Substitutions in a nanobody directed at a Deinococcus SCP2 domain-containing protein

The target was an SCP2 domain-containing protein from Deinococcus, or possibly one domain of it: MAESHLGWAAGVSPLPFQNGEELEDLLTRVFQKAADPGPVQGRLALTFAIHAPDAWLRVDGRDGHAASLSRGQSARDASSDLTFAMSGETAHAFWRGELNPVAAITAGKLKLSGPLLRALALAPGLAKVQAAYRAETGGE

The starting binder was a nanobody (VHH) of 116 residues: QVQLQESGGGLVQAGGSLRLSCAASGNISSILVMGWYRQAPGKEREFVAGINSADTAYADSVKGRFTISRDNAKNTVYLQMNSLKPEDTAVYYCAAINKLRWKTYWGQGTQVTVSS

The predicted pose of the binder on its target:
Amino acid sequence: MAESHLGWAAGVSPLPFQNGEELEDLLTRVFQKAADPGPVQGRLALTFAIHAPDAWLRVDGRDGHAASLSRGQSARDASSDLTFAMSGETAHAFWRGELNPVAAITAGKLKLSGPLLRALALAPGLAKVQAAYRAETGGE
Amino acid sequence: QVQLQESGGGLVQAGGSLRLSCAASGNISSILVMGWYRQAPGKEREFVAGINSADTAYADSVKGRFTISRDNAKNTVYLQMNSLKPEDTAVYYCAAINKLRWKTYWGQGTQVTVSS
């Protein structure tokens, strides 16, 4: 059965997730696969606070040995050093490597809260996270 | 585009000091943040210190020993490295992040070797 092209052509983008639970599942797999050393090396806890759909993922590297992941309400409620707020559409573009993070911040599409310069510890690992995201979504 | 040139690396005994310099040229008005990263043999490049117009930040492993500073008149960023340890041995890279693109400009690197 063919999908109606009017809905898709009118600006509806088919994302690899339809709700917050699917997005949290996807991001959990992505961060597990990426094995990004940045949060651990930086001793940082990060929260990704996503809307449309609502989703929360927290990566805690504060102990300096291994990152732990949490999601949903526990991620939302826990304090973090850095919080990245964005829409699901922005998150998809960002992790596919299609969105300039600095431009997204300037345009208000990505909001970074916390000690901004400490986010620099994450820069070397971004490509690993993006590669993992593409691997998890490349069958779409 | 931005060009970065590091200098000041070398060989020093443990407990010693070095000062690295990074001179920026080209489209310097587009630079949002400058900083230092380092890469030891067989390891991934890691953040050391960063600076913007308002603030500085440091990796925990260097906090209290290293100081980043900036001379805006010379478009130069410095890394003062004190109380050096053998584990600080690495190639140190200057980096600049452009506010118009998510692109990190890298210098060619300068070797720092700390002998015990």

The site was largely helical. Its nonpolar residues included Leu44, Pro101, Val102, Leu116, Leu117, Leu120, Ala121, Ala123, Pro124 and Leu126, accompanied by Gly42, the polar Gln41 and Asn100, and the basic Arg43, Arg118 and Lys128.

All structures and outcomes described here were computed, not measured. Residues were numbered sequentially along each chain, without an antibody numbering scheme. Each mutant was built on and compared with the incumbent, the best design up to that point. The starting design could not be placed reliably on the target.

Mutant 1. The binder with L100F, in the CDR3 loop, was predicted to underperform the incumbent. The substitution kept the position hydrophobic but exchanged a branched side chain for a larger, flat ring. Neither version had a dependable binding geometry, so no contact could explain the loss, and leucine was retained.

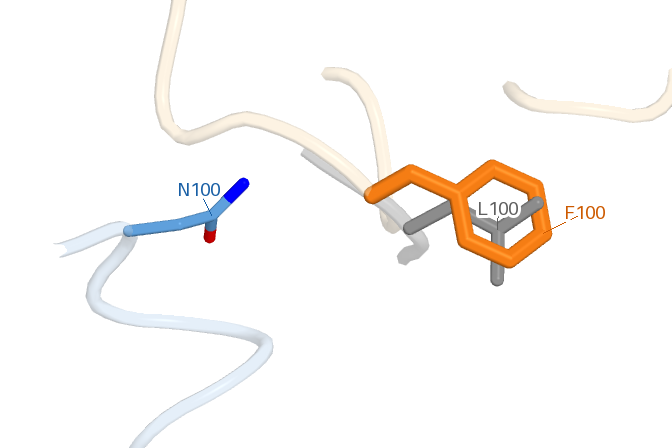
The L100F substitution, with the old side chain in gray, the new one in orange and target Asn100 in blue. Here and below, any dashes link polar atoms that lie close in one sampled model; the description keeps to bonds found in a majority of the models.

Mutant 2. For W102K, also in CDR3, modelled affinity declined from that of the incumbent. A broad indole ring gave way to a flexible, positively charged chain. Losing nonpolar surface may have mattered, although neither complex was defined well enough to show it. Tryptophan stayed.

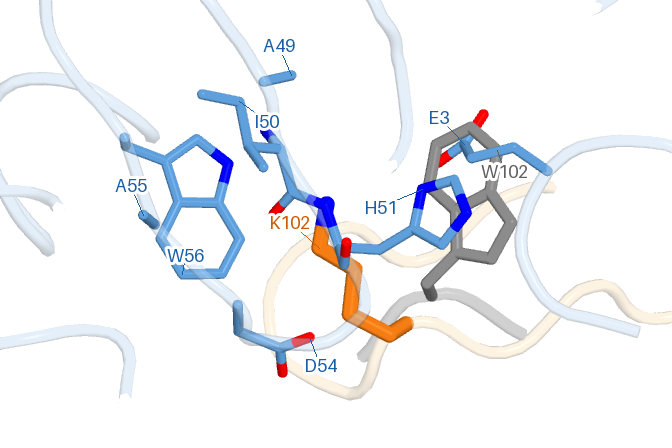
W102K, with the old binder laid onto the new pose, among target residues including Ile50, His51, Asp54 and Trp56.

Mutant 3. The calculation for D55G, in CDR2, gave weaker binding to the target. Glycine removed a negative charge and allowed the backbone more freedom, which can make a loop costlier to order. With the binder's placement uncertain before and after, the cause remained open, and aspartate was kept.

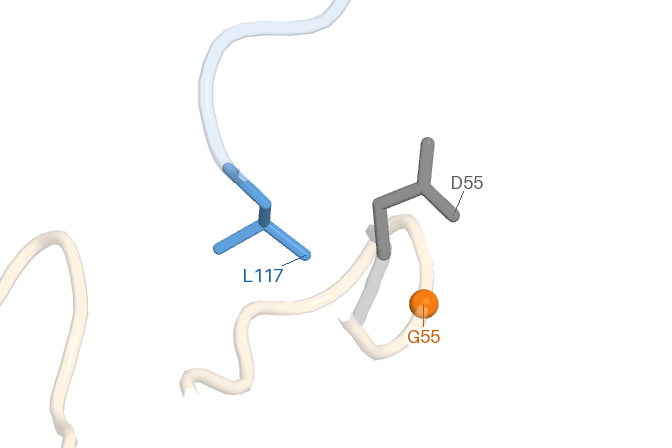
D55G, shown with target Leu117.

Mutant 4. The binder carrying N52Y/D55I/A57N/K99Y was expected to bind less well than the incumbent. Three substitutions lay in CDR2 and one in CDR3, and together they added two aromatic rings and removed two charges. No trustworthy contacts were available to single out any of them, and the set was discarded.

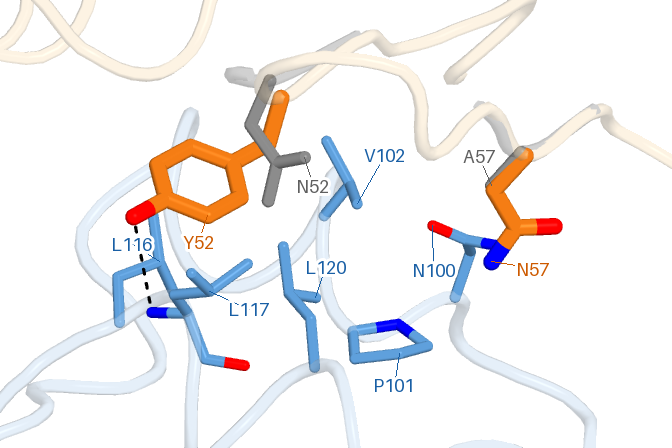
N52Y and A57N, with the old binder laid onto the new pose, and target residues including Val102, Leu116, Leu117 and Leu120.

Mutant 5. With L100P, predicted affinity fell below the incumbent's. Proline restricts the backbone and lacks an amide hydrogen, so it may have disturbed CDR3, but there was again no reliable complex to inspect. Leucine, having fared better than both phenylalanine and proline, remained.

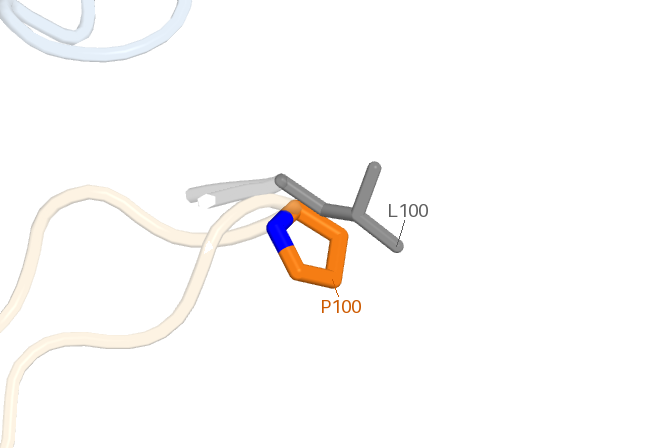
L100P, with no target residue close enough to be drawn.

Mutant 6. Weaker binding was computed for V33A/N52D/N98T/K99I. These substitutions shortened a side chain in CDR1, put an acid in CDR2 and introduced two β-branched residues into CDR3. The orientation on the target was unresolved, their effects could not be separated, and the mutant was set aside.

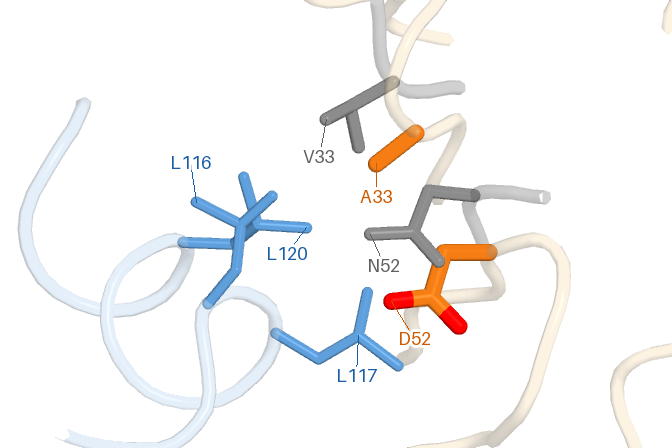
V33A and N52D, shown with target Leu116, Leu117 and Leu120.

Mutant 7. The K99E binder fell short of the incumbent in predicted binding. This reversed a charge in CDR3. An acid might seem suited to a site bearing basic residues, but a salt bridge requires the partners to meet, and neither model established such a geometry. Lysine was retained.

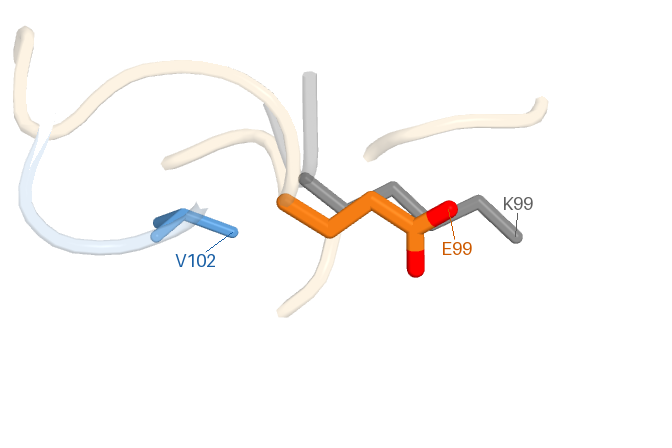
K99E, shown with target Val102.

Mutant 8. For A57Y, in CDR2, modelled affinity improved on the incumbent's. Whereas the alanine design had no settled position, this mutant formed a well-defined complex. Binder Tyr57 hydrogen-bonded to the backbone of target Gly42 and lay against target Gly42, Leu117 and Arg118. Tyrosine probably suited this spot because its ring could cover nonpolar surface while its hydroxyl supplied a directional bond. The mutant became the incumbent.

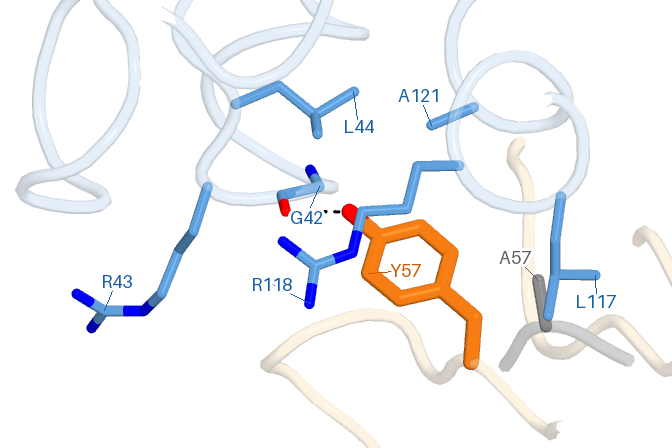
A57Y, shown with target Gly42, Arg43, Leu44, Leu117, Arg118 and Ala121.

Mutant 9. The calculation for I97F, in CDR3, gave much weaker binding. Binder Ile97 had rested against target Leu120, and with phenylalanine the nanobody could no longer be placed reliably. The larger, rigid ring may not have fitted among its neighbours in this sequence. Isoleucine stayed.

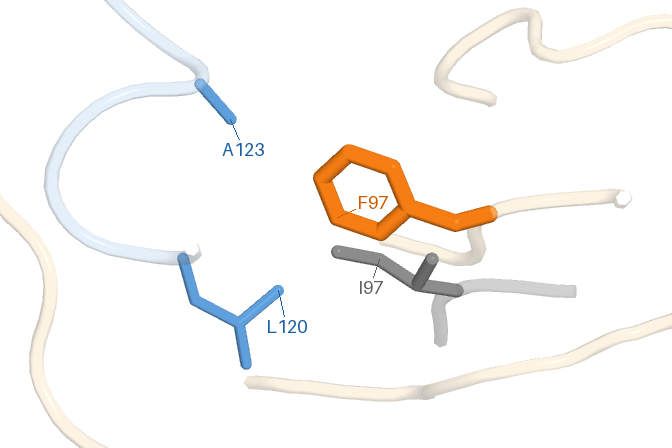
I97F, shown with target Leu120 and Ala123.

Mutant 10. The binder with N98T was predicted to underperform the incumbent by a wide margin. Its CDR3 residue Asn98 had only grazed target Val102, yet the threonine mutant lost its defined binding geometry. So slight a contact did not explain so large an effect, which may instead have involved loop shape. The substitution was rejected.

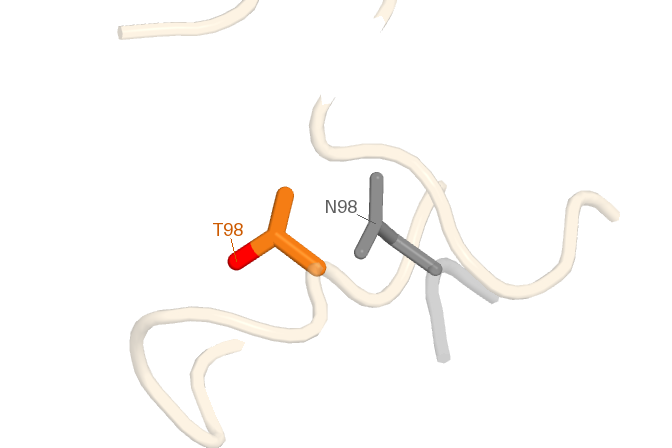
N98T, with no target residue near enough to appear.

Mutant 11. With T56K/N98Y/K99R/R101I, expected affinity dropped far below the incumbent's. Previously, Thr56 in CDR2 had brushed target Leu117, while Asn98 and Lys99 in CDR3 had lightly touched target Val102. Binder Arg101 had made a backbone hydrogen bond with target Asn100. The mutant had no dependable placement. A rearranged CDR3 could have broken that bond, but no single substitution could be blamed, and all four were dropped.

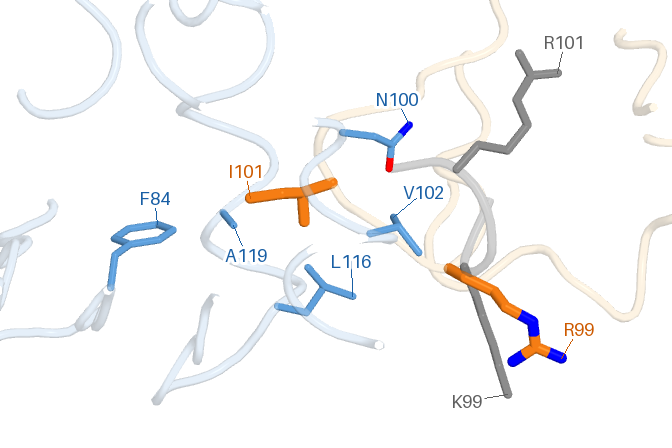
R101I and K99R, with the mutant laid onto the earlier design's pose, and target Phe84, Asn100, Val102, Leu116 and Ala119.

Mutant 12. Tighter binding was computed for L32Y/V33A/M34V/N98T. In CDR1, Tyr32 lay against target Leu116 as leucine had. Ala33 only skimmed target Leu117 and Leu120, where valine had packed, and Val34 kept methionine's marginal contact with Leu120. In CDR3, Thr98 made no persistent contact, and Trp102 lost its packing against target Pro101.

These thinner contacts did not account for the gain, though the smaller CDR1 residues may have let the loops settle differently. N98T had been damaging alone, and both it and V33A had appeared in mutant 6, so their value apparently depended on the surrounding sequence. All four substitutions were carried forward.

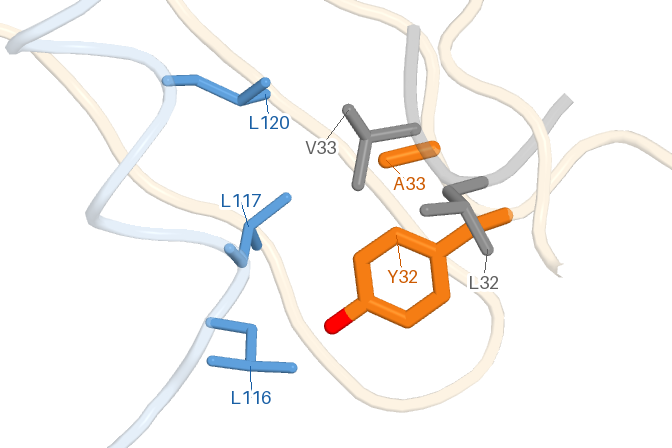
V33A and L32Y, shown with target Leu116, Leu117 and Leu120.

Mutant 13. The binder with I97F/K99Y/K103P, all in CDR3, was predicted to outbind the incumbent. Phe97 preserved isoleucine's contact with target Leu120 and also reached target Ala123. Tyr99 brushed target Val102 and Thr106, where lysine had made no lasting contact, while Pro103 gave up a faint contact with Val102. Elsewhere, binder Ala33, Tyr37 and Trp102 gained packing against target Leu120, Ala123 and Pro101, respectively.

Broader coverage of the nonpolar surface was a plausible cause. The contrast with mutant 9 suggested that the smaller residues at binder positions 33 and 34, or the altered CDR3, now accommodated phenylalanine. The three substitutions entered the incumbent together, with their individual contributions unknown.

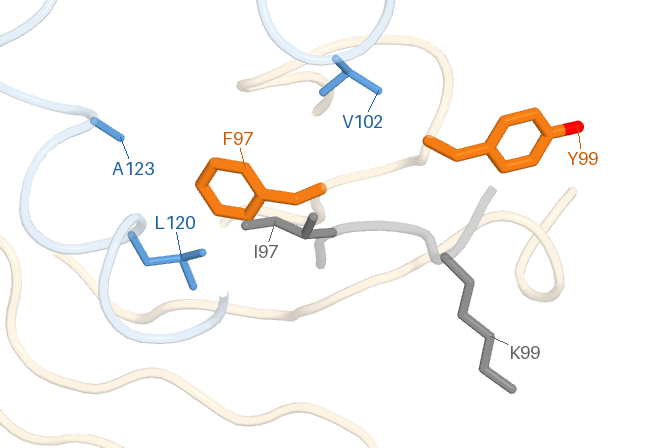
I97F and K99Y, shown with target Val102, Leu120 and Ala123.

Mutant 14. For T104P, modelled affinity rose far above the incumbent's. Neither threonine nor proline at this CDR3 position held a steady contact with the target. Nearby, however, binder Trp102 gained packing against target Asn100 and Leu126 while losing it against Ala119, and binder Tyr37 ceased to pack against target Ala123. The benefit was therefore probably indirect: consecutive prolines at 103 and 104 may have stiffened the loop and presented the tryptophan more favorably. The substitution was kept.

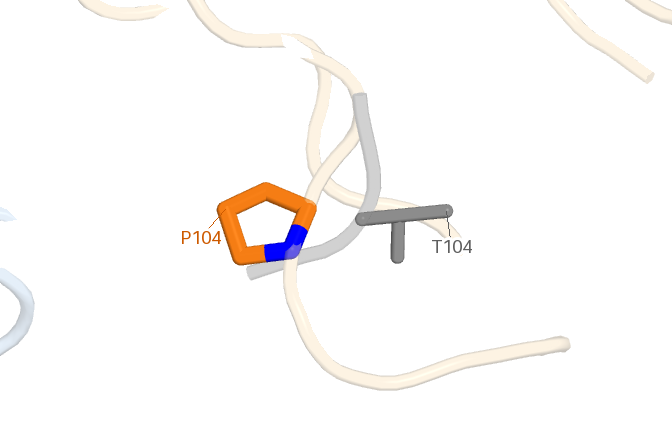
T104P, with no target residue within drawing distance.

Mutant 15. The calculation for I51L/T56W/L100F/R101N gave much weaker binding. In CDR2, positions 51 and 56 only grazed target Leu117 before and after, despite the bulk of the new tryptophan. In CDR3, Phe100 and Asn101 kept their predecessors' light contact with target Val102 and also brushed target Asn100, against which binder Trp102 no longer packed. Trading that packing for glancing contacts may have been costly, although the responsible substitution was not isolated. The incumbent stood.

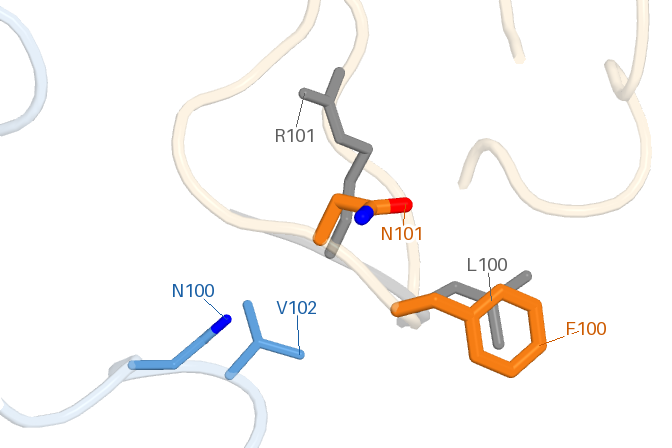
L100F and R101N, shown with target Asn100 and Val102.

The best design overall was mutant 14, which carried L32Y/V33A/M34V/A57Y/I97F/N98T/K99Y/K103P/T104P. It had a confidently modelled interface and was predicted to bind far better than the starting nanobody.

Its sequence was: QVQLQESGGGLVQAGGSLRLSCAASGNISSIYAVGWYRQAPGKEREFVAGINSADTYYADSVKGRFTISRDNAKNTVYLQMNSLKPEDTAVYYCAAFTYLRWPPYWGQGTQVTVSS

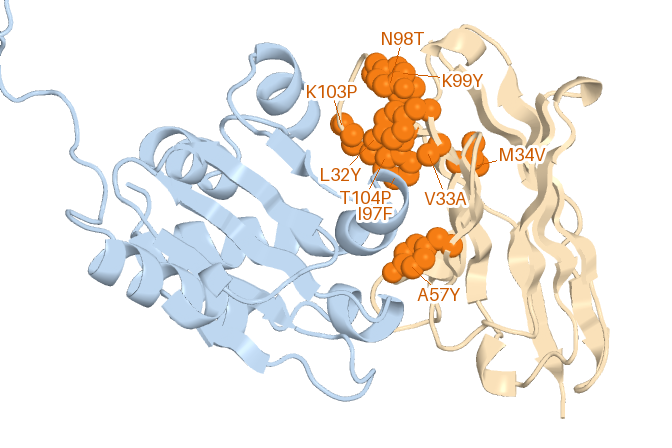
The whole final complex, with the target in pale blue, the binder in pale orange and the side chains that differ from the start as orange spheres.

Against this target, the predictions favored aromatic side chains spread over the nonpolar helical surface. Binder Tyr57, the substitution that first gave a defined complex, combined a hydrogen bond to the target's Gly42 backbone with packing against Leu44, Leu117 and Arg118. Binder Phe97 covered target Leu120 and Ala123, while the large ring of Trp102 spanned target Asn100, Pro101, Val102, Ala123 and Leu126. Alongside these, binder Tyr32 met target Leu116, Asn52 met Leu117, and the small Ala33 met Leu120.

Unchanged framework residues completed the modelled interface, although no mutant tested them. Binder Phe47 lay against target Leu120 and Ala121, and Tyr37 hydrogen-bonded to the Leu120 backbone while resting on target Pro124. Acidic residues served the polar part of the site: binder Glu44 and Asp60 formed salt bridges with target Lys128 and Arg43, respectively, and binder Glu46 and the Asp60 backbone hydrogen-bonded to target Gln41.

The predictions also favored proline at binder position 104, apparently to support Trp102. In the backgrounds tried, they disfavored lysine at 102, glutamate at 99, glycine at 55, phenylalanine or proline at 100, and both combinations that replaced Thr56 and Arg101. Phe97 and Thr98 were disfavored as isolated substitutions and appeared in improved designs only together with the remodelled CDR1.